# Side-chain swaps in a minibinder for ribonuclease P protein

The starting design is a 65-residue helical minibinder with no reliably predicted position on its target, the protein component of bacterial ribonuclease P. Every structure and binding outcome described here is computed rather than measured.

Target sequence: MRGAFSFPRGERLLRRTEFVNVNRSGKHRHMRHFIAVSGKNELGITRLGVTASRKVGNAVRRNRAKRLIREFYRLHKACFPKGVDIVVIAKKGAGYLNYHEAEKELEKIVA

Starting binder: SQEEIEKGMNEVEAILFVIGVKIRALEEEVKRTGSEEAKEAIEILSEMFKEYLDILIELLELHKQ

Computed backbone of the complex, before any changes:
């Protein structure tokens, strides 16, 4: 099932004001290398926004950290709550994790 | 103090929201007119957004339990 493991544009939290609103009113969850913020939406689907702190490092490290988050989302979509906007923020050290290490932390989002 | 951190977060979030609104309005102008001035303004505002976003992330880290 192609849609079960994809990250199409409609599932992306792209608008900056929507990101800010989720952060202002949403539930924050702190992990060692990530922060996840979640808030209800009226769309019936999950949307994911991904960003990285400057403390992650240079562009290569920041982009790697973002890819780890997106890969986790693609592989665990069925476990994500529906009707929720989620923003995941990579923190210092996240760009040096392998996928398994990132997955262990990020599983808290769907637990 | 947590109260000062929360006040800082609210102030930065308000700034980020205003920047986001301005960028969206400029993006609509680019779609209608192709304005090069609007494109340049979007670039400047996008950099400002990133700068304030980094401040917000630092405040979030300080606010954690």
């Amino acid at each position: 099932m192609r849609g079960a493991f994809s990250f199409p544009r409609g599932e992306r939290l792209l608008r900056r004001t929507e990101f800010v609103n989720v952060n202002r009113s949403g539930k924050h969850r702190h992990m060692r290398h990530f922060i996840a913020v979640s808030g209800k939406n009226e769309l019936g689907i999950t949307r994911l926004g991904v960003t990285a702190s400057r403390k992650v490092g240079n562009a290569v490290r920041r982009n790697r950290a973002k890819r780890l988050i997106r890969e986790f989302y693609r592989l665990h979509k069925a476990c994500f709550p529906k009707g929720v906007d989620i923003v995941v923020i990579a923190k210092k050290g996240a760009g040096y994790l392998n996928y398994h290490e990132a997955e262990k932390e990020l599983e808290k989002i769907v637990a | 103090s947590q109260e000062e951190i929360e006040k800082g977060m609210n102030e930065v979030e308000a700034i980020l929201f205003v920047i986001g609104v301005k960028i969206r309005a400029l993006e609509e102008e680019v779609k209608r007119t192709g304005s090069e001035e609007a494109k340049e303004a979007i670039e400047i505002l996008s950099e400002m957004f990133k700068e304030y976003l980094d401040i917000l992330i630092e405040l979030l880290e300080l606010h954690k339990q």

Each swap alters the binder in the current lead, meaning the best design so far.

1. Binder L60, on helix 2, has no reliable contacts to start from. How does L60S fare against the target compared with the starting design? Prediction: It fares worse, and the start remains the lead. Neither design settles convincingly on the target, so contacts cannot explain the difference.

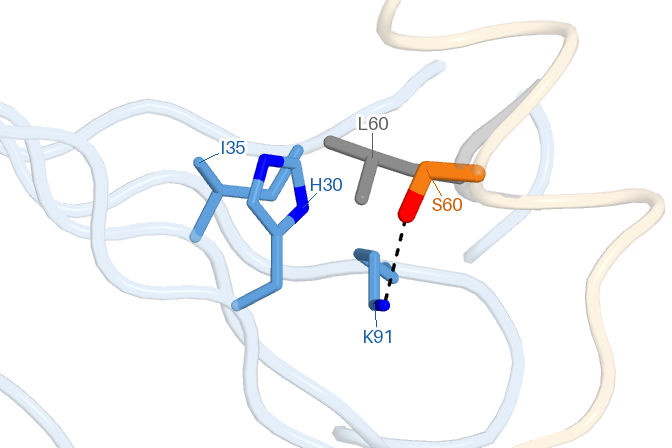
L60S near target H30, I35 and K91, with the old binder overlaid on the new pose (old side chain gray, new orange, target residues blue). Only one of the repeated predictions is pictured each time, with dashes for its possible hydrogen bonds; a bond that most other predictions lack is treated as absent in the text.

2. Binder E13, on helix 1, also has no dependable partner. Is E13W bad news for binding? Prediction: Yes, it is bad news. Placement remains uncertain with the bulky tryptophan, leaving the cause unclear.

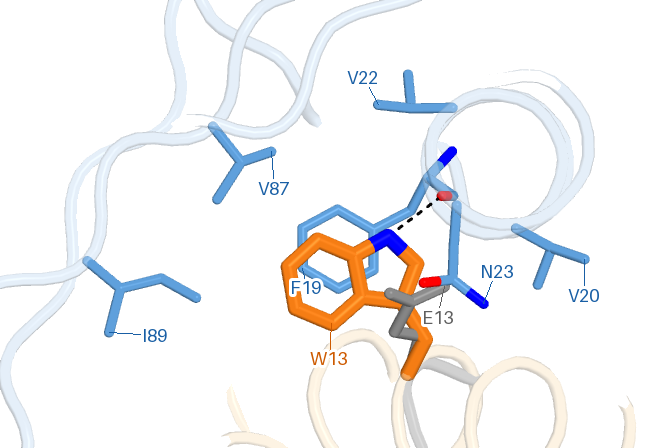
E13W near target F19, V20, V22, N23, V87 and I89, with the old binder overlaid on the new pose.

3. The contacts of binder F49, on helix 2, are likewise uncertain. Does F49W leave binding unchanged? Prediction: No, binding goes up sharply, and this design becomes the current lead. The binder now takes a well-defined position, with W49 against target R16, F19 and V20. The larger ring probably covers enough of this largely nonpolar patch to anchor it.

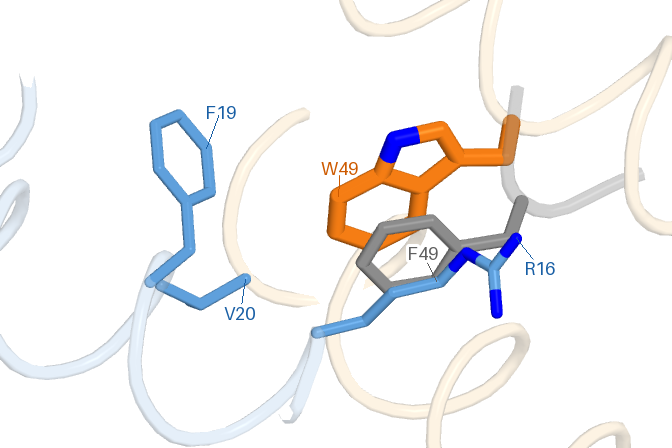
F49W with target R16, F19 and V20.

4. Binder E47, on helix 2, forms a salt bridge with target R54. Does binding get worse or better with E47Q? Prediction: Most likely neither, so E47 stays. Neutral glutamine only grazes R54, which suggests that this salt bridge adds little.

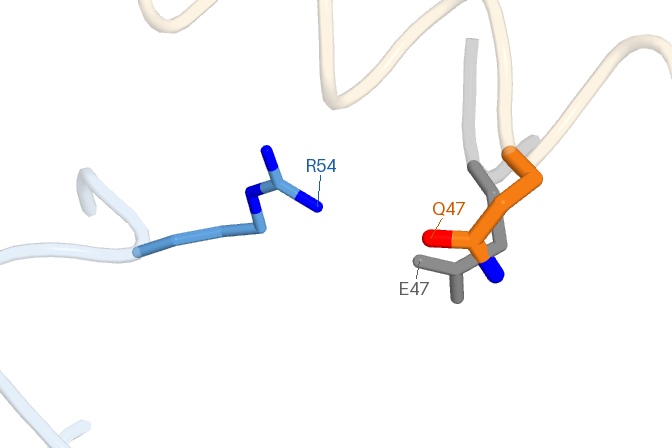
E47Q with target R54.

5. Binder L60 now rests on target strand residues H28 and I35. Following L60D, how does the binder compare with the current lead? Prediction: It binds far worse. The design no longer has a reliable position, probably because aspartate removes nonpolar packing and brings a charge that is costly to bury.

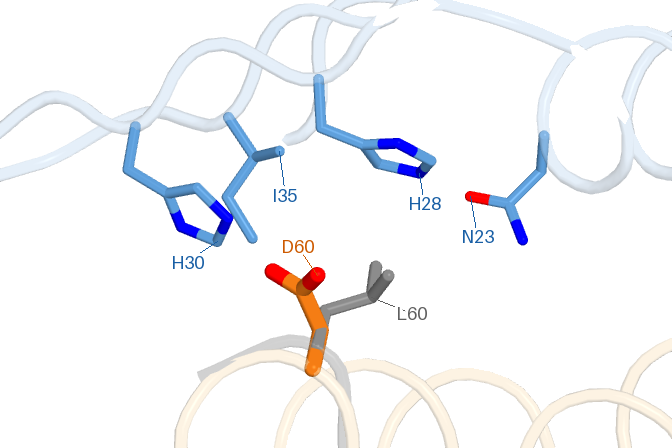
L60D overlaid on the earlier pose, with target N23, H28, H30 and I35.

6. Binder E58, on helix 2, makes a salt bridge with target K55. Could E58R weaken the interaction? Prediction: Yes, it likely does. Arginine finds no lasting partner, although binder I57 gains contact with target K91. Replacing an attractive charge pair with two positive charges plausibly explains the loss.

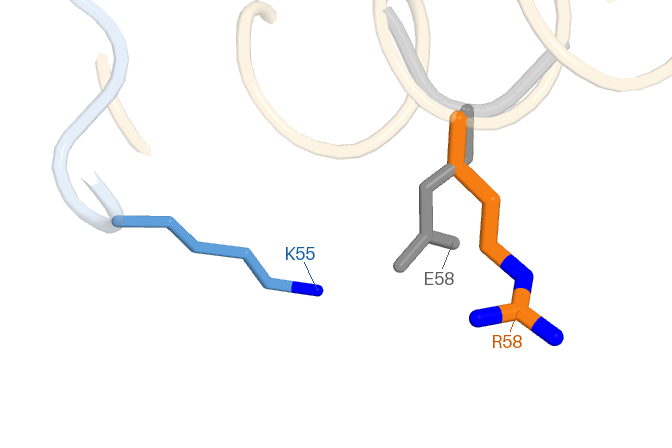
E58R with target K55.

7. Binder F17, on helix 1, lies against target T17 and V20. How does F17T fare beside the current lead? Prediction: It fares worse. Threonine only brushes target T17, V20 and R24. Binder E13 and L16 pick up contact with V20 while W49 loses it, and this rearrangement apparently cannot replace the ring's broad surface.

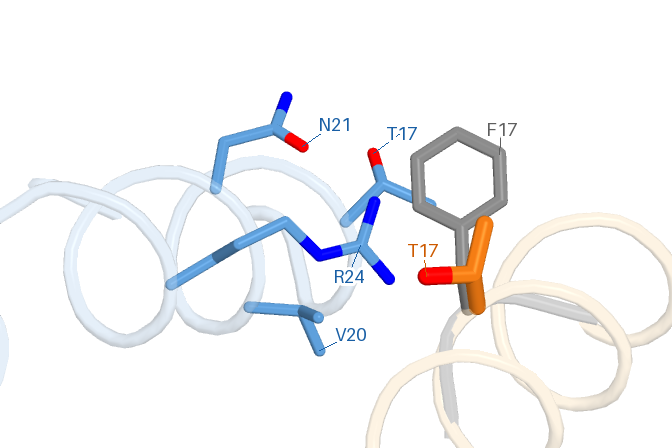
F17T with target T17, V20, N21 and R24.

8. Binder E27, on helix 1, makes only glancing contact with target R16. Is E27R bad news for binding? Prediction: Yes, very bad news. The binder's placement becomes uncertain. So light a contact hardly explains so large a loss, but repulsion from R16 could act without close packing.

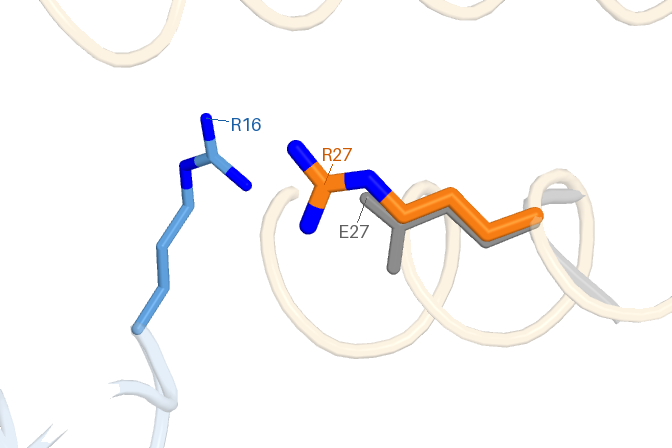
E27R overlaid on the earlier pose, with target R16.

9. Binder R24, on helix 1, sits against target R15, another positive side chain. Does R24E leave binding unchanged? Prediction: No, binding goes up, and the swap joins F49W in the lead. E24 nestles against target T17 and hydrogen-bonds to its backbone and side chain, while binder E27 gains a salt bridge with target R16. Relieved repulsion and the new bonds probably both help.

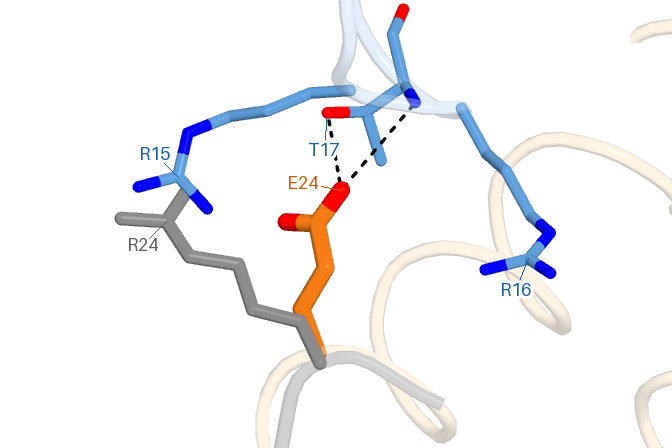
R24E with target R15, R16 and T17.

10. Binder K50, on helix 2, leans on target R54. Does binding get worse or better with K50D? Prediction: Better, most likely, and the swap is carried forward. Aspartate touches the same arginine, so the gain presumably comes from placing a negative charge beside it instead of a positive one.

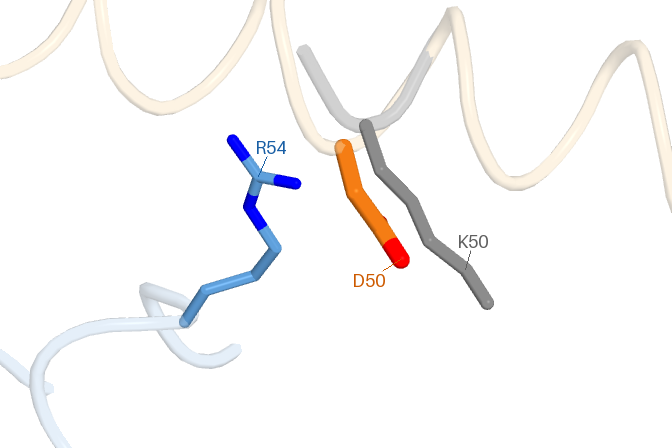
K50D with target R54.

11. Binder W49 covers target R16, F19 and V20. Following W49F, how does the binder compare with the current lead? Prediction: It binds worse. Phenylalanine reaches the same residues, but binder L56 loses contact with target F19. The smaller ring seems to support the surrounding packing less well.

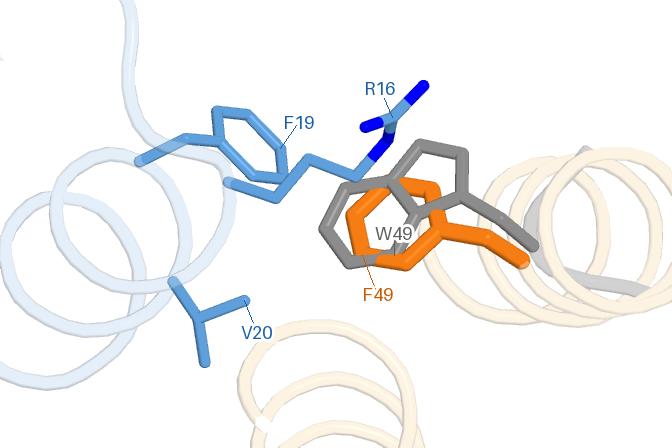
W49F with target R16, F19 and V20.

12. The lead still has W49 on that helical patch. Could W49T weaken the interaction? Prediction: Yes, it likely weakens it greatly. No dependable binding position emerges, probably because threonine is too small to span the patch.

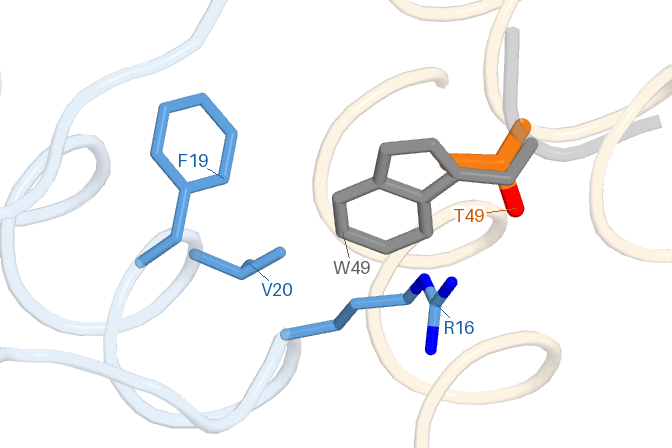
W49T with target R16, F19 and V20.

13. W49K puts lysine in place of the ring that meets target R16, F19 and V20. How does it fare against the current lead? Prediction: It fares far worse. The binder shifts, and K49 merely skims target T51. Binder F17, L53 and L60 find new contacts with target R16, T51 and H30, respectively, while binder E13 and I23 lose contacts. A flexible, positive chain appears ill suited to nonpolar surface beside an arginine.

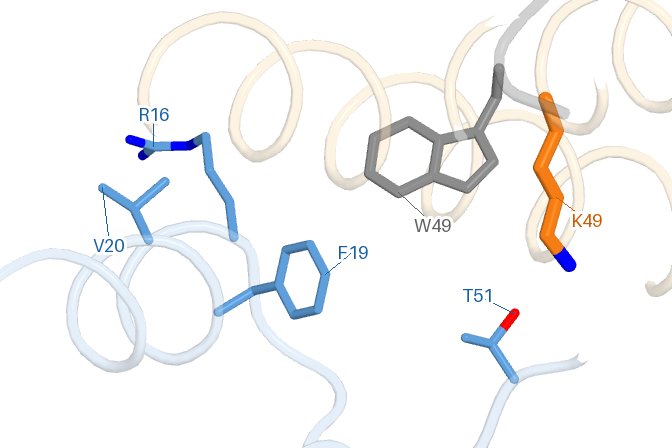
W49K with target R16, F19, V20 and T51.

14. Binder V21, on helix 1, just reaches target T17. Is V21S bad news for binding? Prediction: No, it is neither good nor bad, and V21 stays. Serine touches T17 just as lightly, suggesting that this edge position contributes little.

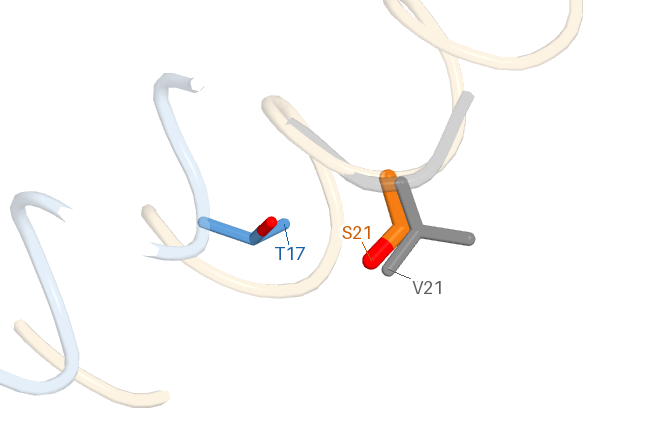
V21S with target T17.

15. Binder L53, on helix 2, presses against target F19. Does L53D leave binding unchanged? Prediction: No, binding drops steeply. Aspartate only grazes target T51. Binder W49 loses F19 too, and binder E13 and D54 lose hydrogen bonds to target N23 and S53. New contacts from binder L56 and H63 do not compensate. The charge probably disrupts the nonpolar cluster around F19.

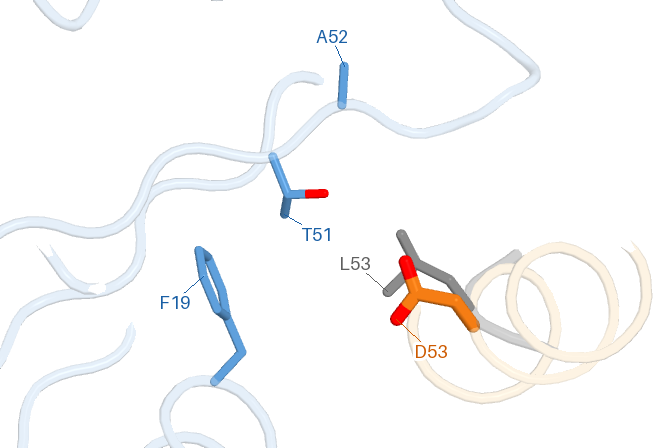
L53D with target F19, T51 and A52.

16. Binder L56, a helical turn further along, also contacts target F19. Does binding get worse or better with L56V? Prediction: Much worse, most likely. Valine leaves F19 and scarcely meets target N23, though binder E13 gains a salt bridge with target R24. Valine is nonpolar but shorter than leucine and less favorable in helices, and either difference could matter.

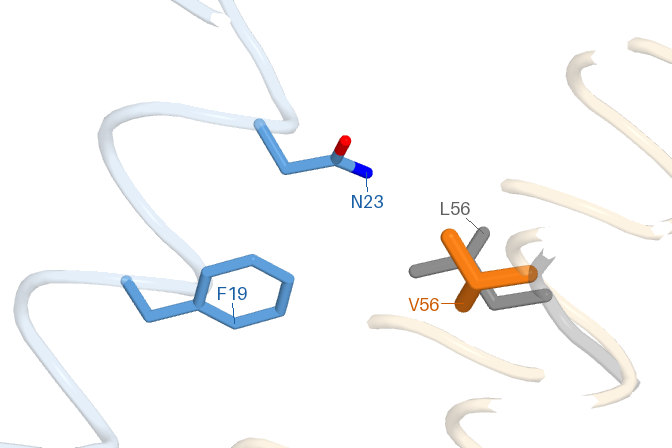
L56V with target F19 and N23.

17. Binder F17 still covers target T17 and V20. Following F17L, how does the binder compare with the current lead? Prediction: It binds worse. Leucine keeps both partners, so the contacts alone do not explain the loss. A broad, flat ring may simply fit better.

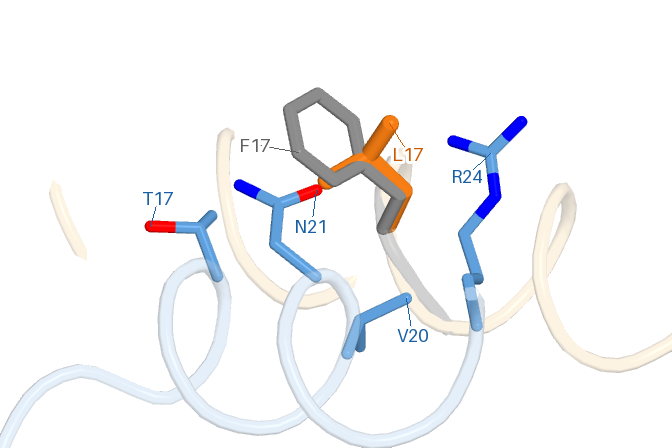
F17L with target T17, V20, N21 and R24.

18. Binder K64, near the end of helix 2, rests against target H30. Could K64N weaken the interaction? Prediction: Unlikely; it should strengthen it, and the swap enters the lead. Asparagine keeps the H30 contact, while binder E24 loses a salt bridge with target R15. These contacts do not explain the gain, though shedding positive charge may suit this basic surface.

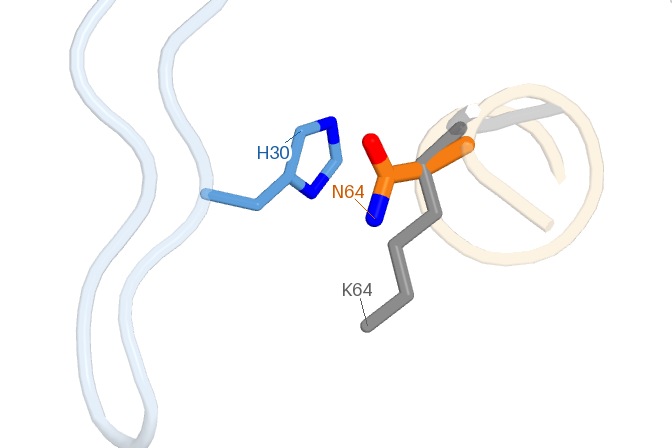
K64N with target H30.

19. Binder F17 meets target T17 and V20 in this lead too. How does F17K fare by comparison? Prediction: It fares worse. Lysine keeps both contacts and hydrogen-bonds to target N21, and binder E24 regains its salt bridge with target R15. Losing the ring and adding positive charge apparently outweigh those bonds.

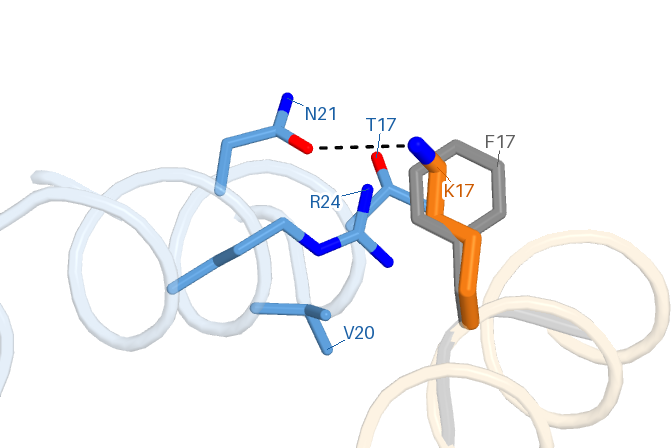
F17K with target T17, V20, N21 and R24.

The best design in the series carries F49W/R24E/K50D/K64N. It is predicted to bind far better than the start, with a confidently modelled interface.

Final binder: SQEEIEKGMNEVEAILFVIGVKIEALEEEVKRTGSEEAKEAIEILSEMWDEYLDILIELLELHNQ

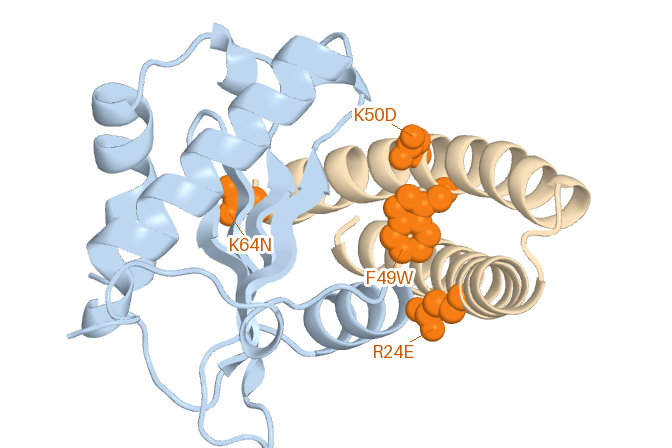
The final complex, with the target pale blue, the binder pale orange and side chains that differ from the start as orange spheres.

The predictions favor a nonpolar core on binder helix 2: tryptophan at 49 over target R16, F19 and V20, leucines at 53 and 56 against F19, and leucine at 60 on target H28 and I35. On helix 1, they prefer phenylalanine at 17, against target T17 and V20.

Around this core, they favor acidic side chains facing the target's basic ones: binder E24 by target R15 and T17, E27 by R16, D50 by R54 and E58 by K55. Neutral asparagine is preferred to lysine at 64. In the final model, binder E13, D54 and E61 also form salt bridges with target R24, R54 and K91, and binder I57 lies on target S53, I89 and K91, though no swap isolates these contacts.

Binder positions 47 and 21 tolerate the neutral polar swaps tried. The predictions argue against shrinking or charging the core side chains, and against placing positive charges opposite the target's arginines and lysines.